Designing a minibinder against OARD1

OARD1 is an ADP-ribose glycohydrolase, here from a jawed vertebrate. The site on it was mostly loops: a stretch rich in lysine, another carrying an exposed leucine, and a third bordered by arginines. All structures and binding outcomes here were computed, not measured.

Target sequence: MWAALGRALAAPRSALLGVPAAAGAVTIAHVTMATHFSKEQEERLRCVKGDLFSCPPQDALAHCISEDCRMGAGIARLFKEKFGGVRELLDQQKKTGEVAVLQRDDRYIYYLITKKKASHKPTYDSMRKSLEAMKAHSLNNGVTDISMPRIGCGLDGLDWNKVSAILGEVFEDTDIKITVYTL

Starting binder, 66 residues: NILGFTLEELFAQIENPSPPVLEALEAMFGNEKIDDEVEEQVKDDPEKLDKFDRLLEVYLRWRVAQ

Predicted complex (target, then binder):
């Protein structure tokens, strides 16, 4: 079901699909055995230019925060304004590498806990672990679509090429569609 | 004070931080002990906490641009 066959083989704006055909051919040569089905994987990660909060209202949302749940900067400030729930998140006592979850408007809002303090920088390891936790929750709760920004790549300073590769790897064995919004 | 700036002096430059202020922000947010001490001073004052969050955003934007 991934790639929603209606969009079959469309080239979304994932890091693997946003390049010209020649660059895509080179990228395919790097596929490991576990990721050899890159065509379907490329359809699972779609990039859209637009406002994240204009995504389909049934999509789960995801973004990164710190363990202290401050949400005082960047897109996290907007999540705080729209969904509140700081005390509810703190009460979950999630640590770096985990995920906190709110349920709002009949959908899940995922808070990837990627660093201890708001002023820190996340690591690719903490990002991967948090994404694995989100995958597990999504599979257990019937989530089929997740919309997110370029997580870890705004004020957190991670490289989108590396983060998008992690996203592809973590979700490759699922039917979950991920849509990444950029302004 | 942080590199010769009071917290109020840092707040005054949120909109247009000078290079010395940016260095002060790095000294503050780049040191977990100093960051924690300043956060503790402002956590019970909503106006100062908001300005502290704005300083954090200034620092993070600067750090990314490096």
């Amino acid at each position: 079901m991934w790639a929603a066959l209606g969009r079959a083989l469309a080239a979304p704006r994932s890091a693997l699909l946003g390049v010209p055909a020649a660059a895509g051919a080179v990228t395919i040569a790097h596929v490991t055995m576990a990721t050899h089905f890159s065509k379907e994987q490329e359809e699972r990660l779609r990039c859209v230019k637009g406002d994240l909060f204009s995504c389909p209202p049934q999509d789960a949302l995801a973004h990164c925060i710190s363990e202290d749940c401050r949400m005082g900067a960047g897109i996290a400030r907007l999540f705080k304004e729209k969904f509140g729930g700081v005390r509810e998140l703190l009460d979950q006592q999630k640590k770096t590498g985990e995920v906190a979850v709110l349920q709002r408007d009949d959908r899940y809002i995922y808070y990837l806990i990627t660093k201890k303090k708001a002023s820190h920088k996340p690591t690719y390891d903490s990002m991967r672990k948090s994404l694995e936790a989100m995958k597990a929750h999504s599979l257990n709760n019937g989530v089929t679509d997740i919309s997110m920004p370029r997580i870890g790549c705004g004020l957190d300073g991670l490289d989108w090429n590396k983060v998008s590769a992690i996203l592809g790897e973590v979700f490759e064995d699922t039917d979950i569609k991920i849509t990444v919004y950029t302004l | 004070n942080i590199l010769g700036f009071t917290l109020e002096e840092l707040f005054a430059q949120i909109e247009n931080p000078s290079p010395p202020v940016l260095e002060a922000l790095e000294a503050m947010f780049g040191n977990e002990k100093i960051d924690d001490e300043v956060e503790e001073q402002v956590k019970d004052d909503p106006e100062k906490l908001d300005k502290f969050d704005r300083l954090l955003e200034v620092y993070l934007r600067w750090r990314v641009a490096q």

The binder's fourth helix laid L56 against target A118 and S119, and E57, L60, R61 and V64 around target L155. Its third helix and F29 faced the target's K117 to H120 loop, while acidic side chains paired with target R70, R77 and K117. Below, residues numbered 70 or higher are the target's and the rest are the binder's.

Benchmarked against the starting design, the first candidate, L56->H/L60->N, ranked far lower for predicted binding. The leucines had covered target A118, S119 and L155, and their replacements left the binder without a reliable placement. Polar groups were probably costly to bury there.

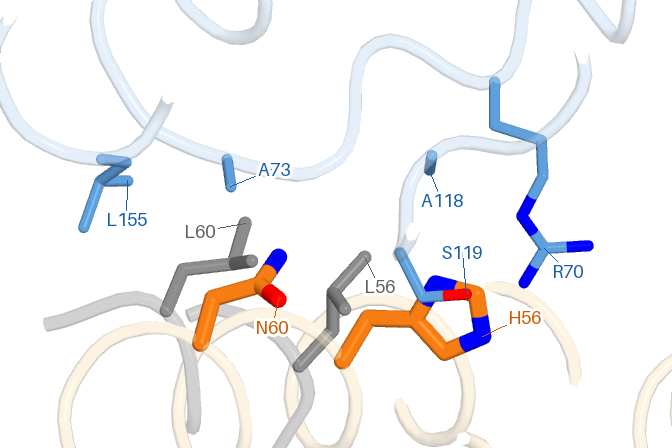
L56->H/L60->N near target A118, S119 and L155, with old side chains gray, new ones orange and target residues blue. In every panel, a dashed line is a polar contact in that particular model; the description keeps to bonds found in a majority of the models.

E32->Y/L60->M was predicted to be unfavorable. Y32 gained a hydrogen bond to target H120 but gave up the glutamate's contact with K117, while M60 still touched L155. Either losing an acid beside a lysine or swapping branched leucine for flexible methionine could have been responsible.

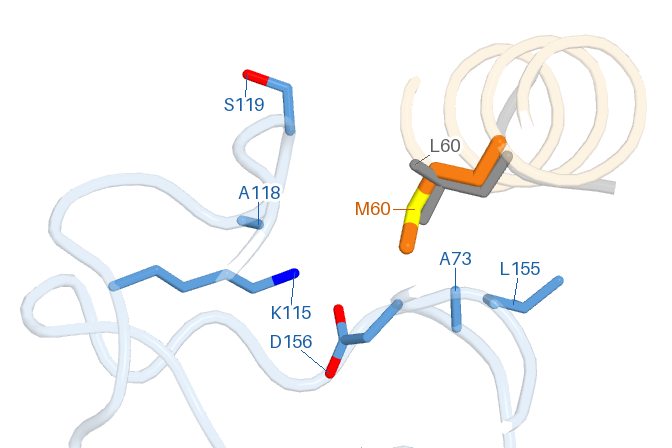
L60->M among target A73, K115, A118, S119 and L155.

Modelled binding worsened sharply with E39->Y/V64->A. The binder had used E39 for a salt bridge to target R70 and V64 to cover L155, and now had no convincing position. The pairing left open which loss mattered.

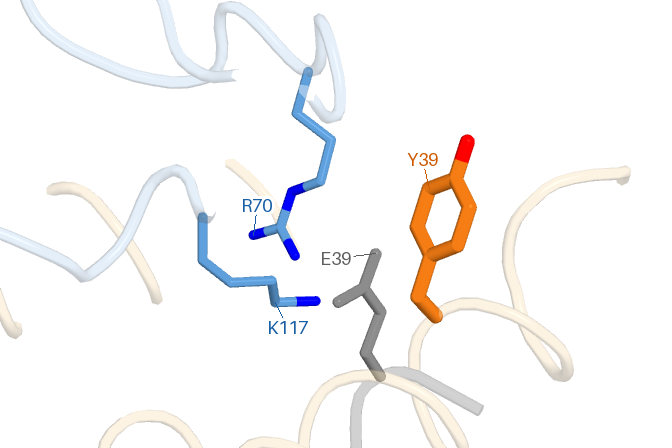
E39->Y beside target R70 and K117.

A12->E/P20->E ranked about level with the starting design for predicted binding and was not kept. These positions, in the first and second helices, made no lasting contact with the target before or after.

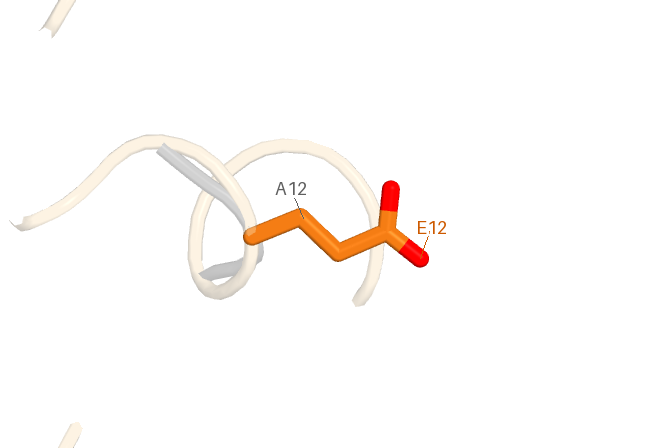
A12->E, with no target residue close enough to draw.

F29->R/R63->Q was strongly unfavorable in the prediction. F29 had rested against target S119, while R63 hydrogen-bonded to that serine's backbone and lay along K121. The candidate could not be placed reliably, perhaps because it disturbed both holds on one loop and brought a new positive charge toward its lysines.

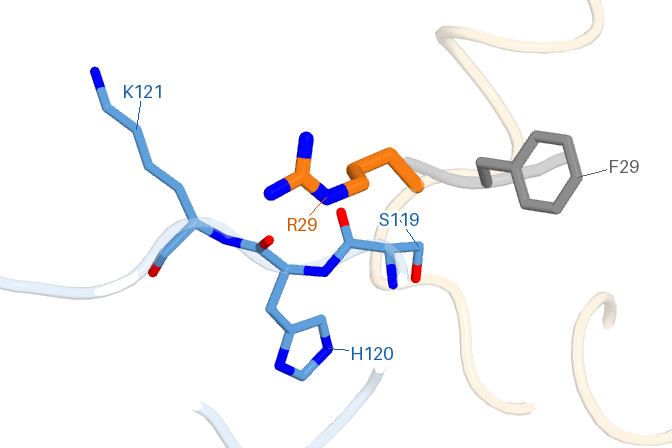
F29->R near target S119, H120 and K121, with the variant laid onto the earlier design's pose.

Predicted binding improved with A27->Y/W62->H, which became the best design so far. Neither position, in the second and fourth helices respectively, touched the target consistently in either form, so the contacts did not explain the gain.

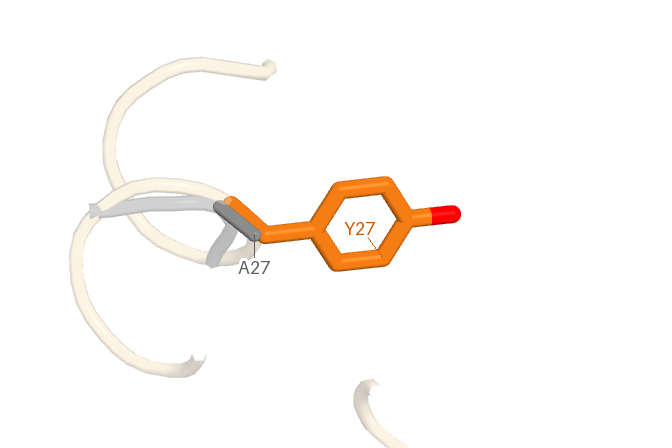
A27->Y, with no target residue near enough to appear.

Compared with that design, D35->E/E37->K ranked higher for predicted binding and was carried forward. In the third helix, E35 preserved the aspartate's hydrogen bond to target S119 and also reached K117, plausibly thanks to its extra methylene. Position 37 stayed clear of the target, though an indirect contribution from its charge reversal could not be excluded.

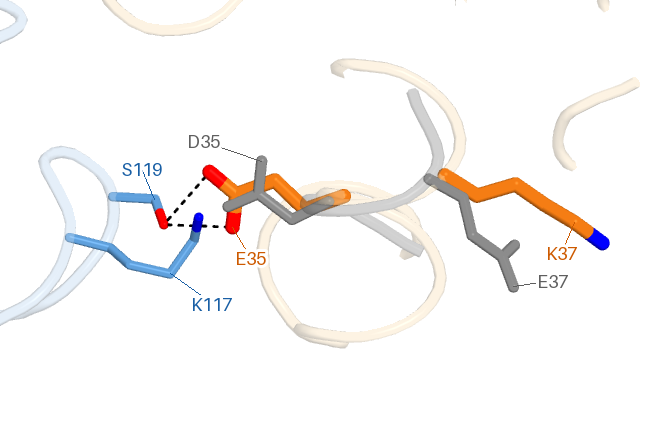
D35->E/E37->K, with target K117 and S119.

D53->Q/L56->T was computed to be highly unfavorable. D53 had formed a salt bridge with target R70 and sat against G72, and L56 had covered A118 and S119. With the charge gone and the leucine shortened to a polar residue, no dependable complex emerged. Both edits plausibly weakened the fourth helix's seating.

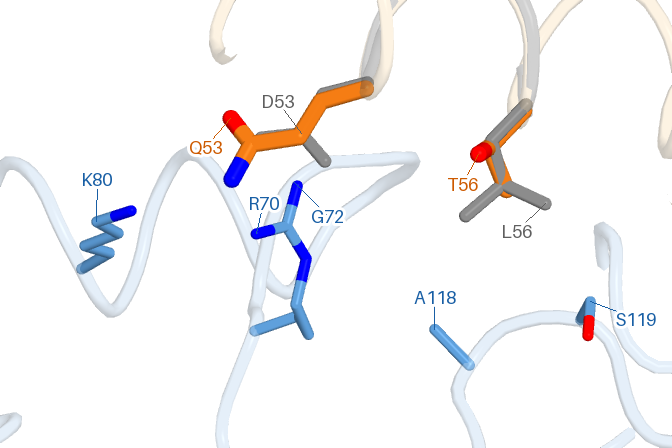
D53->Q/L56->T near target R70, G72, A118 and S119, with the variant laid onto the earlier design's pose.

Expected binding fell steeply with F29->T/E32->Y. T29 still touched target S119, and Y32 kept the K117 contact while adding a hydrogen bond to H120. However, the unedited L56 lost its contacts with A118 and S119, suggesting that the new side chains had shifted how the binder met this loop.

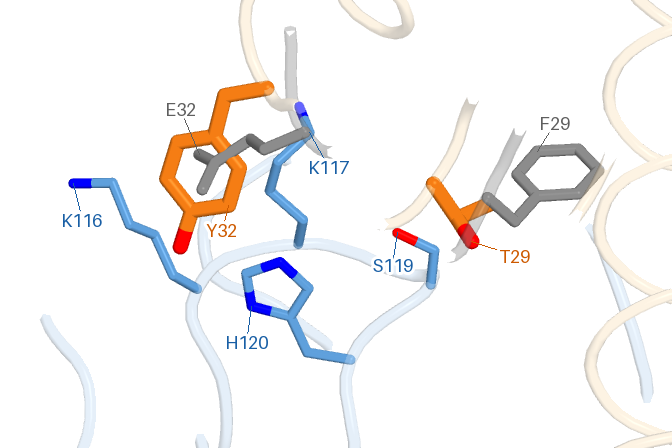
F29->T/E32->Y beside target K117, S119 and H120.

L56->H/L60->N, tried again on the best design so far, ranked far lower for predicted binding. Once more the binder had no reliable placement. The edits gained elsewhere did not compensate for removing the leucines over target A118, S119 and L155.

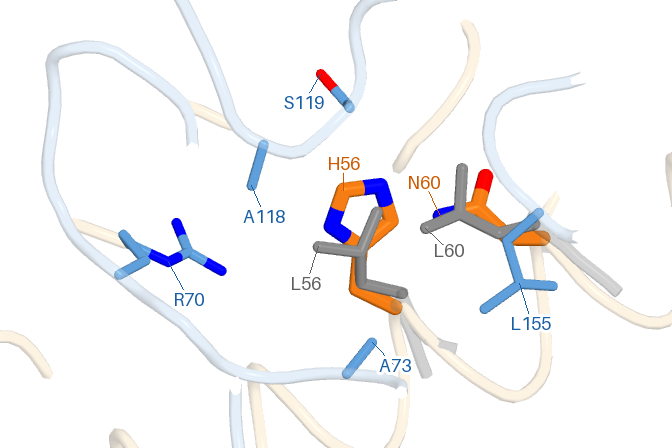
L56->H/L60->N with target A73, A118, S119 and L155.

E35->D/V64->R was markedly unfavorable in the model. D35 kept the hydrogen bond to target S119 but no longer reached K117. R64 left L155, instead hydrogen-bonding to the backbone of G154 and touching G157. Since aspartate had served at position 35 in the starting design, I suspected that losing the valine's nonpolar contact cost more.

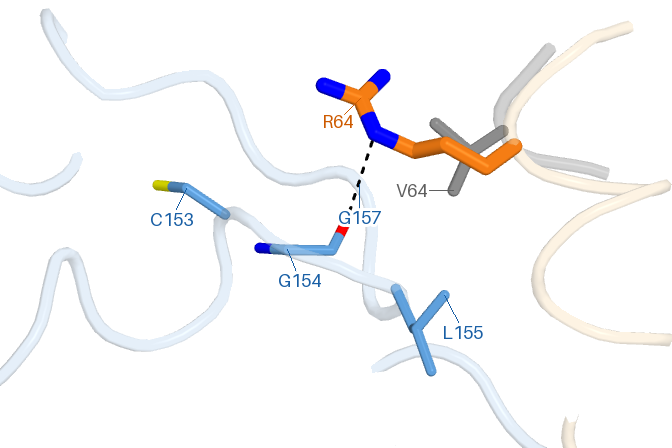
V64->R near target G154, L155 and G157.

Predicted binding worsened greatly with R54->Q/L60->E. Q54 drew away from target R77, ending an encounter between like charges. E60 stayed against L155 and gained a salt bridge to K115, but also came close to the acidic D156, and binder R63 lost a hydrogen bond to the H120 backbone. The new salt bridge may not have repaid the cost of putting a charge between a leucine and another acid.

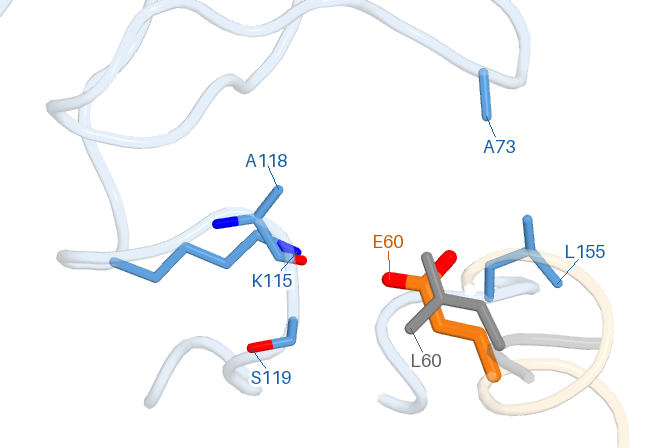
L60->E among target A73, K115, A118, S119 and L155.

Against the best design so far, F29->Y/L60->Y ranked much lower for computed binding. Y29 remained on target S119. Y60 spread across A73, A118, S119 and L155 and hydrogen-bonded to K115 and the A118 backbone. Yet binder R63 again lost its bond to H120, and R54 moved away from R77. The larger ring may have nudged the helix out of position, so that more contacts did not mean a better fit.

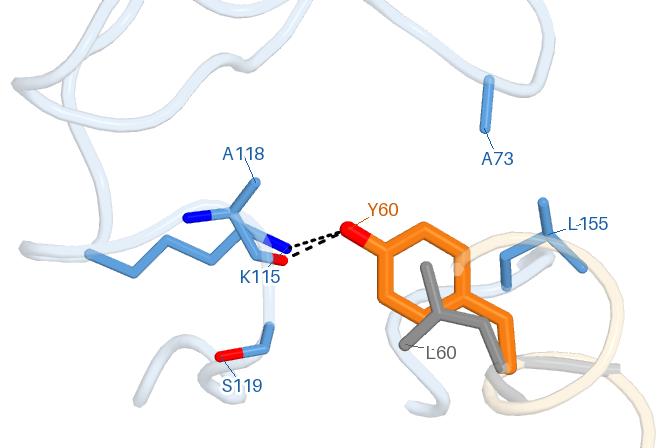
L60->Y among target A73, K115, A118, S119 and L155.

E32->D/E39->Y was predicted to be favorable and became the best design so far. D32 stayed against target K117 and added a hydrogen bond to H120, as tyrosine had, but with a small side chain that was still acidic. Y39 traded salt bridges to R70 and K117 for contact with R70, a reasonable partner for an aromatic ring, and binder E35 lost its K117 contact. Neither edit could take sole credit, but tyrosine was tolerated at 39 here, which cast suspicion on V64->A in the earlier pairing.

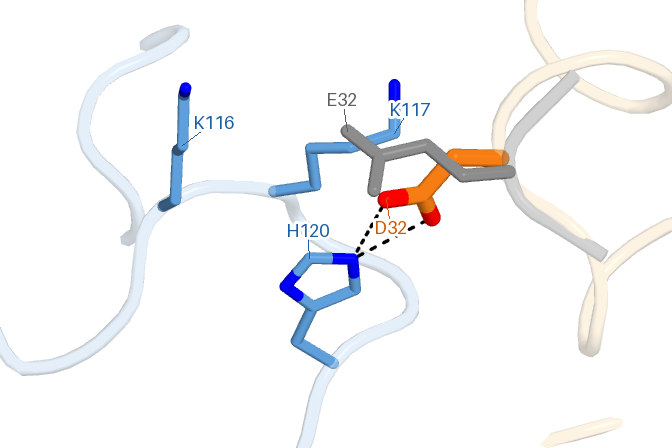
E32->D beside target K116, K117 and H120.

Modelled binding deteriorated badly with E35->R/D53->E. E35 had hydrogen-bonded to target S119, and D53 had engaged R70 and G72, but the candidate found no trustworthy orientation. Arginine may have been repelled by the lysine-rich loop, or glutamate may have been too long for the space beside G72.

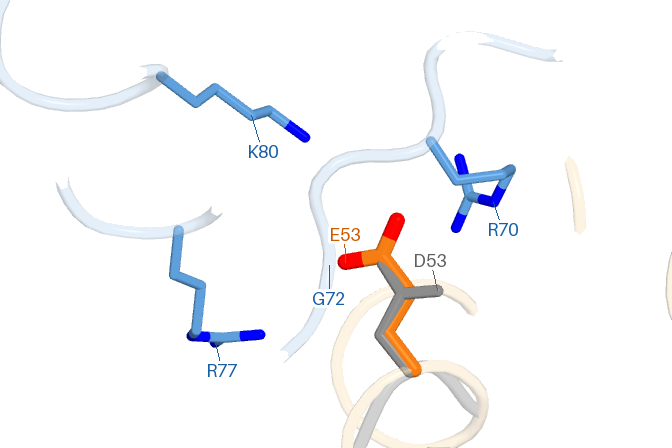
E35->R/D53->E, showing position 53 near target R70, G72 and R77, with the variant laid onto the earlier design's pose.

I2->L/I34->R ranked about equally with the best design so far for predicted binding and was set aside. Neither the N-terminal loop position nor the one in the third helix engaged the target consistently, before or after.

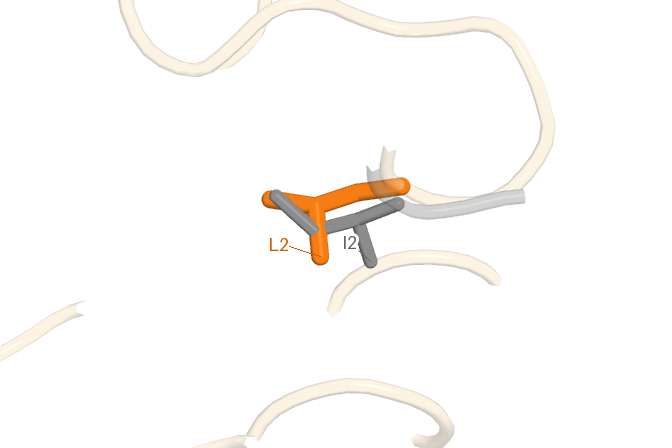
I2->L, with no target residue within drawing range.

D50->T/R61->F had essentially no predicted effect and was not kept. T50 gave up the salt bridge to target R77, F61 touched L155 as the arginine had, and binder E57 gained a hydrogen bond to the G74 backbone. Either the salt bridge mattered little or the other changes offset its loss.

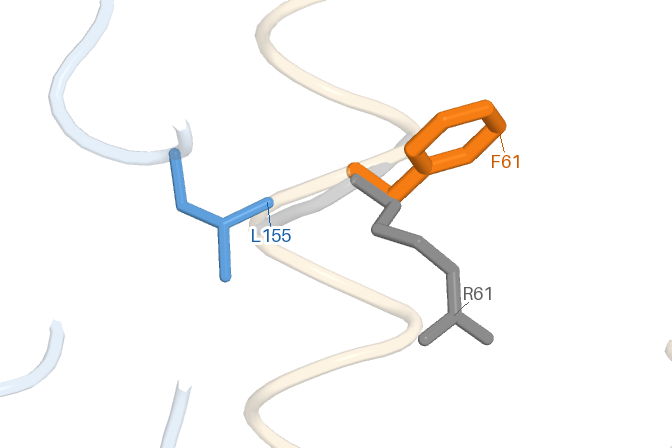
R61->F beside target L155.

The overall best design therefore carried A27->Y/E32->D/E35->D's reverse, D35->E, together with E37->K/E39->Y/W62->H. It ranked far above the start for predicted binding, and its interface was modelled with confidence.

Final sequence: NILGFTLEELFAQIENPSPPVLEALEYMFGNDKIEDKVYEQVKDDPEKLDKFDRLLEVYLRHRVAQ

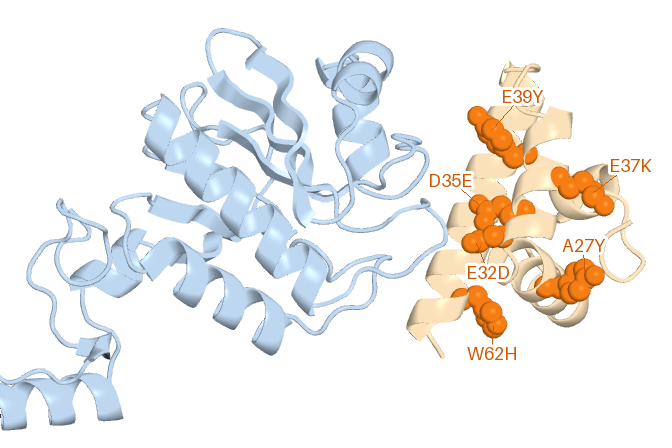
The final complex, with the target pale blue, the binder pale orange and side chains that differ from the start as orange spheres.

For this target, the predictions favored a compact nonpolar strip on the binder's fourth helix: leucine at 56 over target A118 and S119, and leucine at 60 with valine at 64 against L155. Every candidate that altered these positions scored worse, as did those altering F29 and R63 at the S119 loop or D53 at R70 and G72. Edits always came in pairs, so these individual preferences remain inferences.

Around that strip, the predictions favored acids facing the basic loop, with aspartate at binder position 32 for target K117 and H120, glutamate at 35 for S119, and the never-edited D36 for K117. Tyrosine at 39 could serve against R70, and positions 50 and 61 appeared more forgiving. They argued against polar, charged or oversized side chains in the nonpolar strip, against new arginines facing the lysine-rich loop, and against gaining a hydrogen bond or salt bridge at the expense of the existing fit.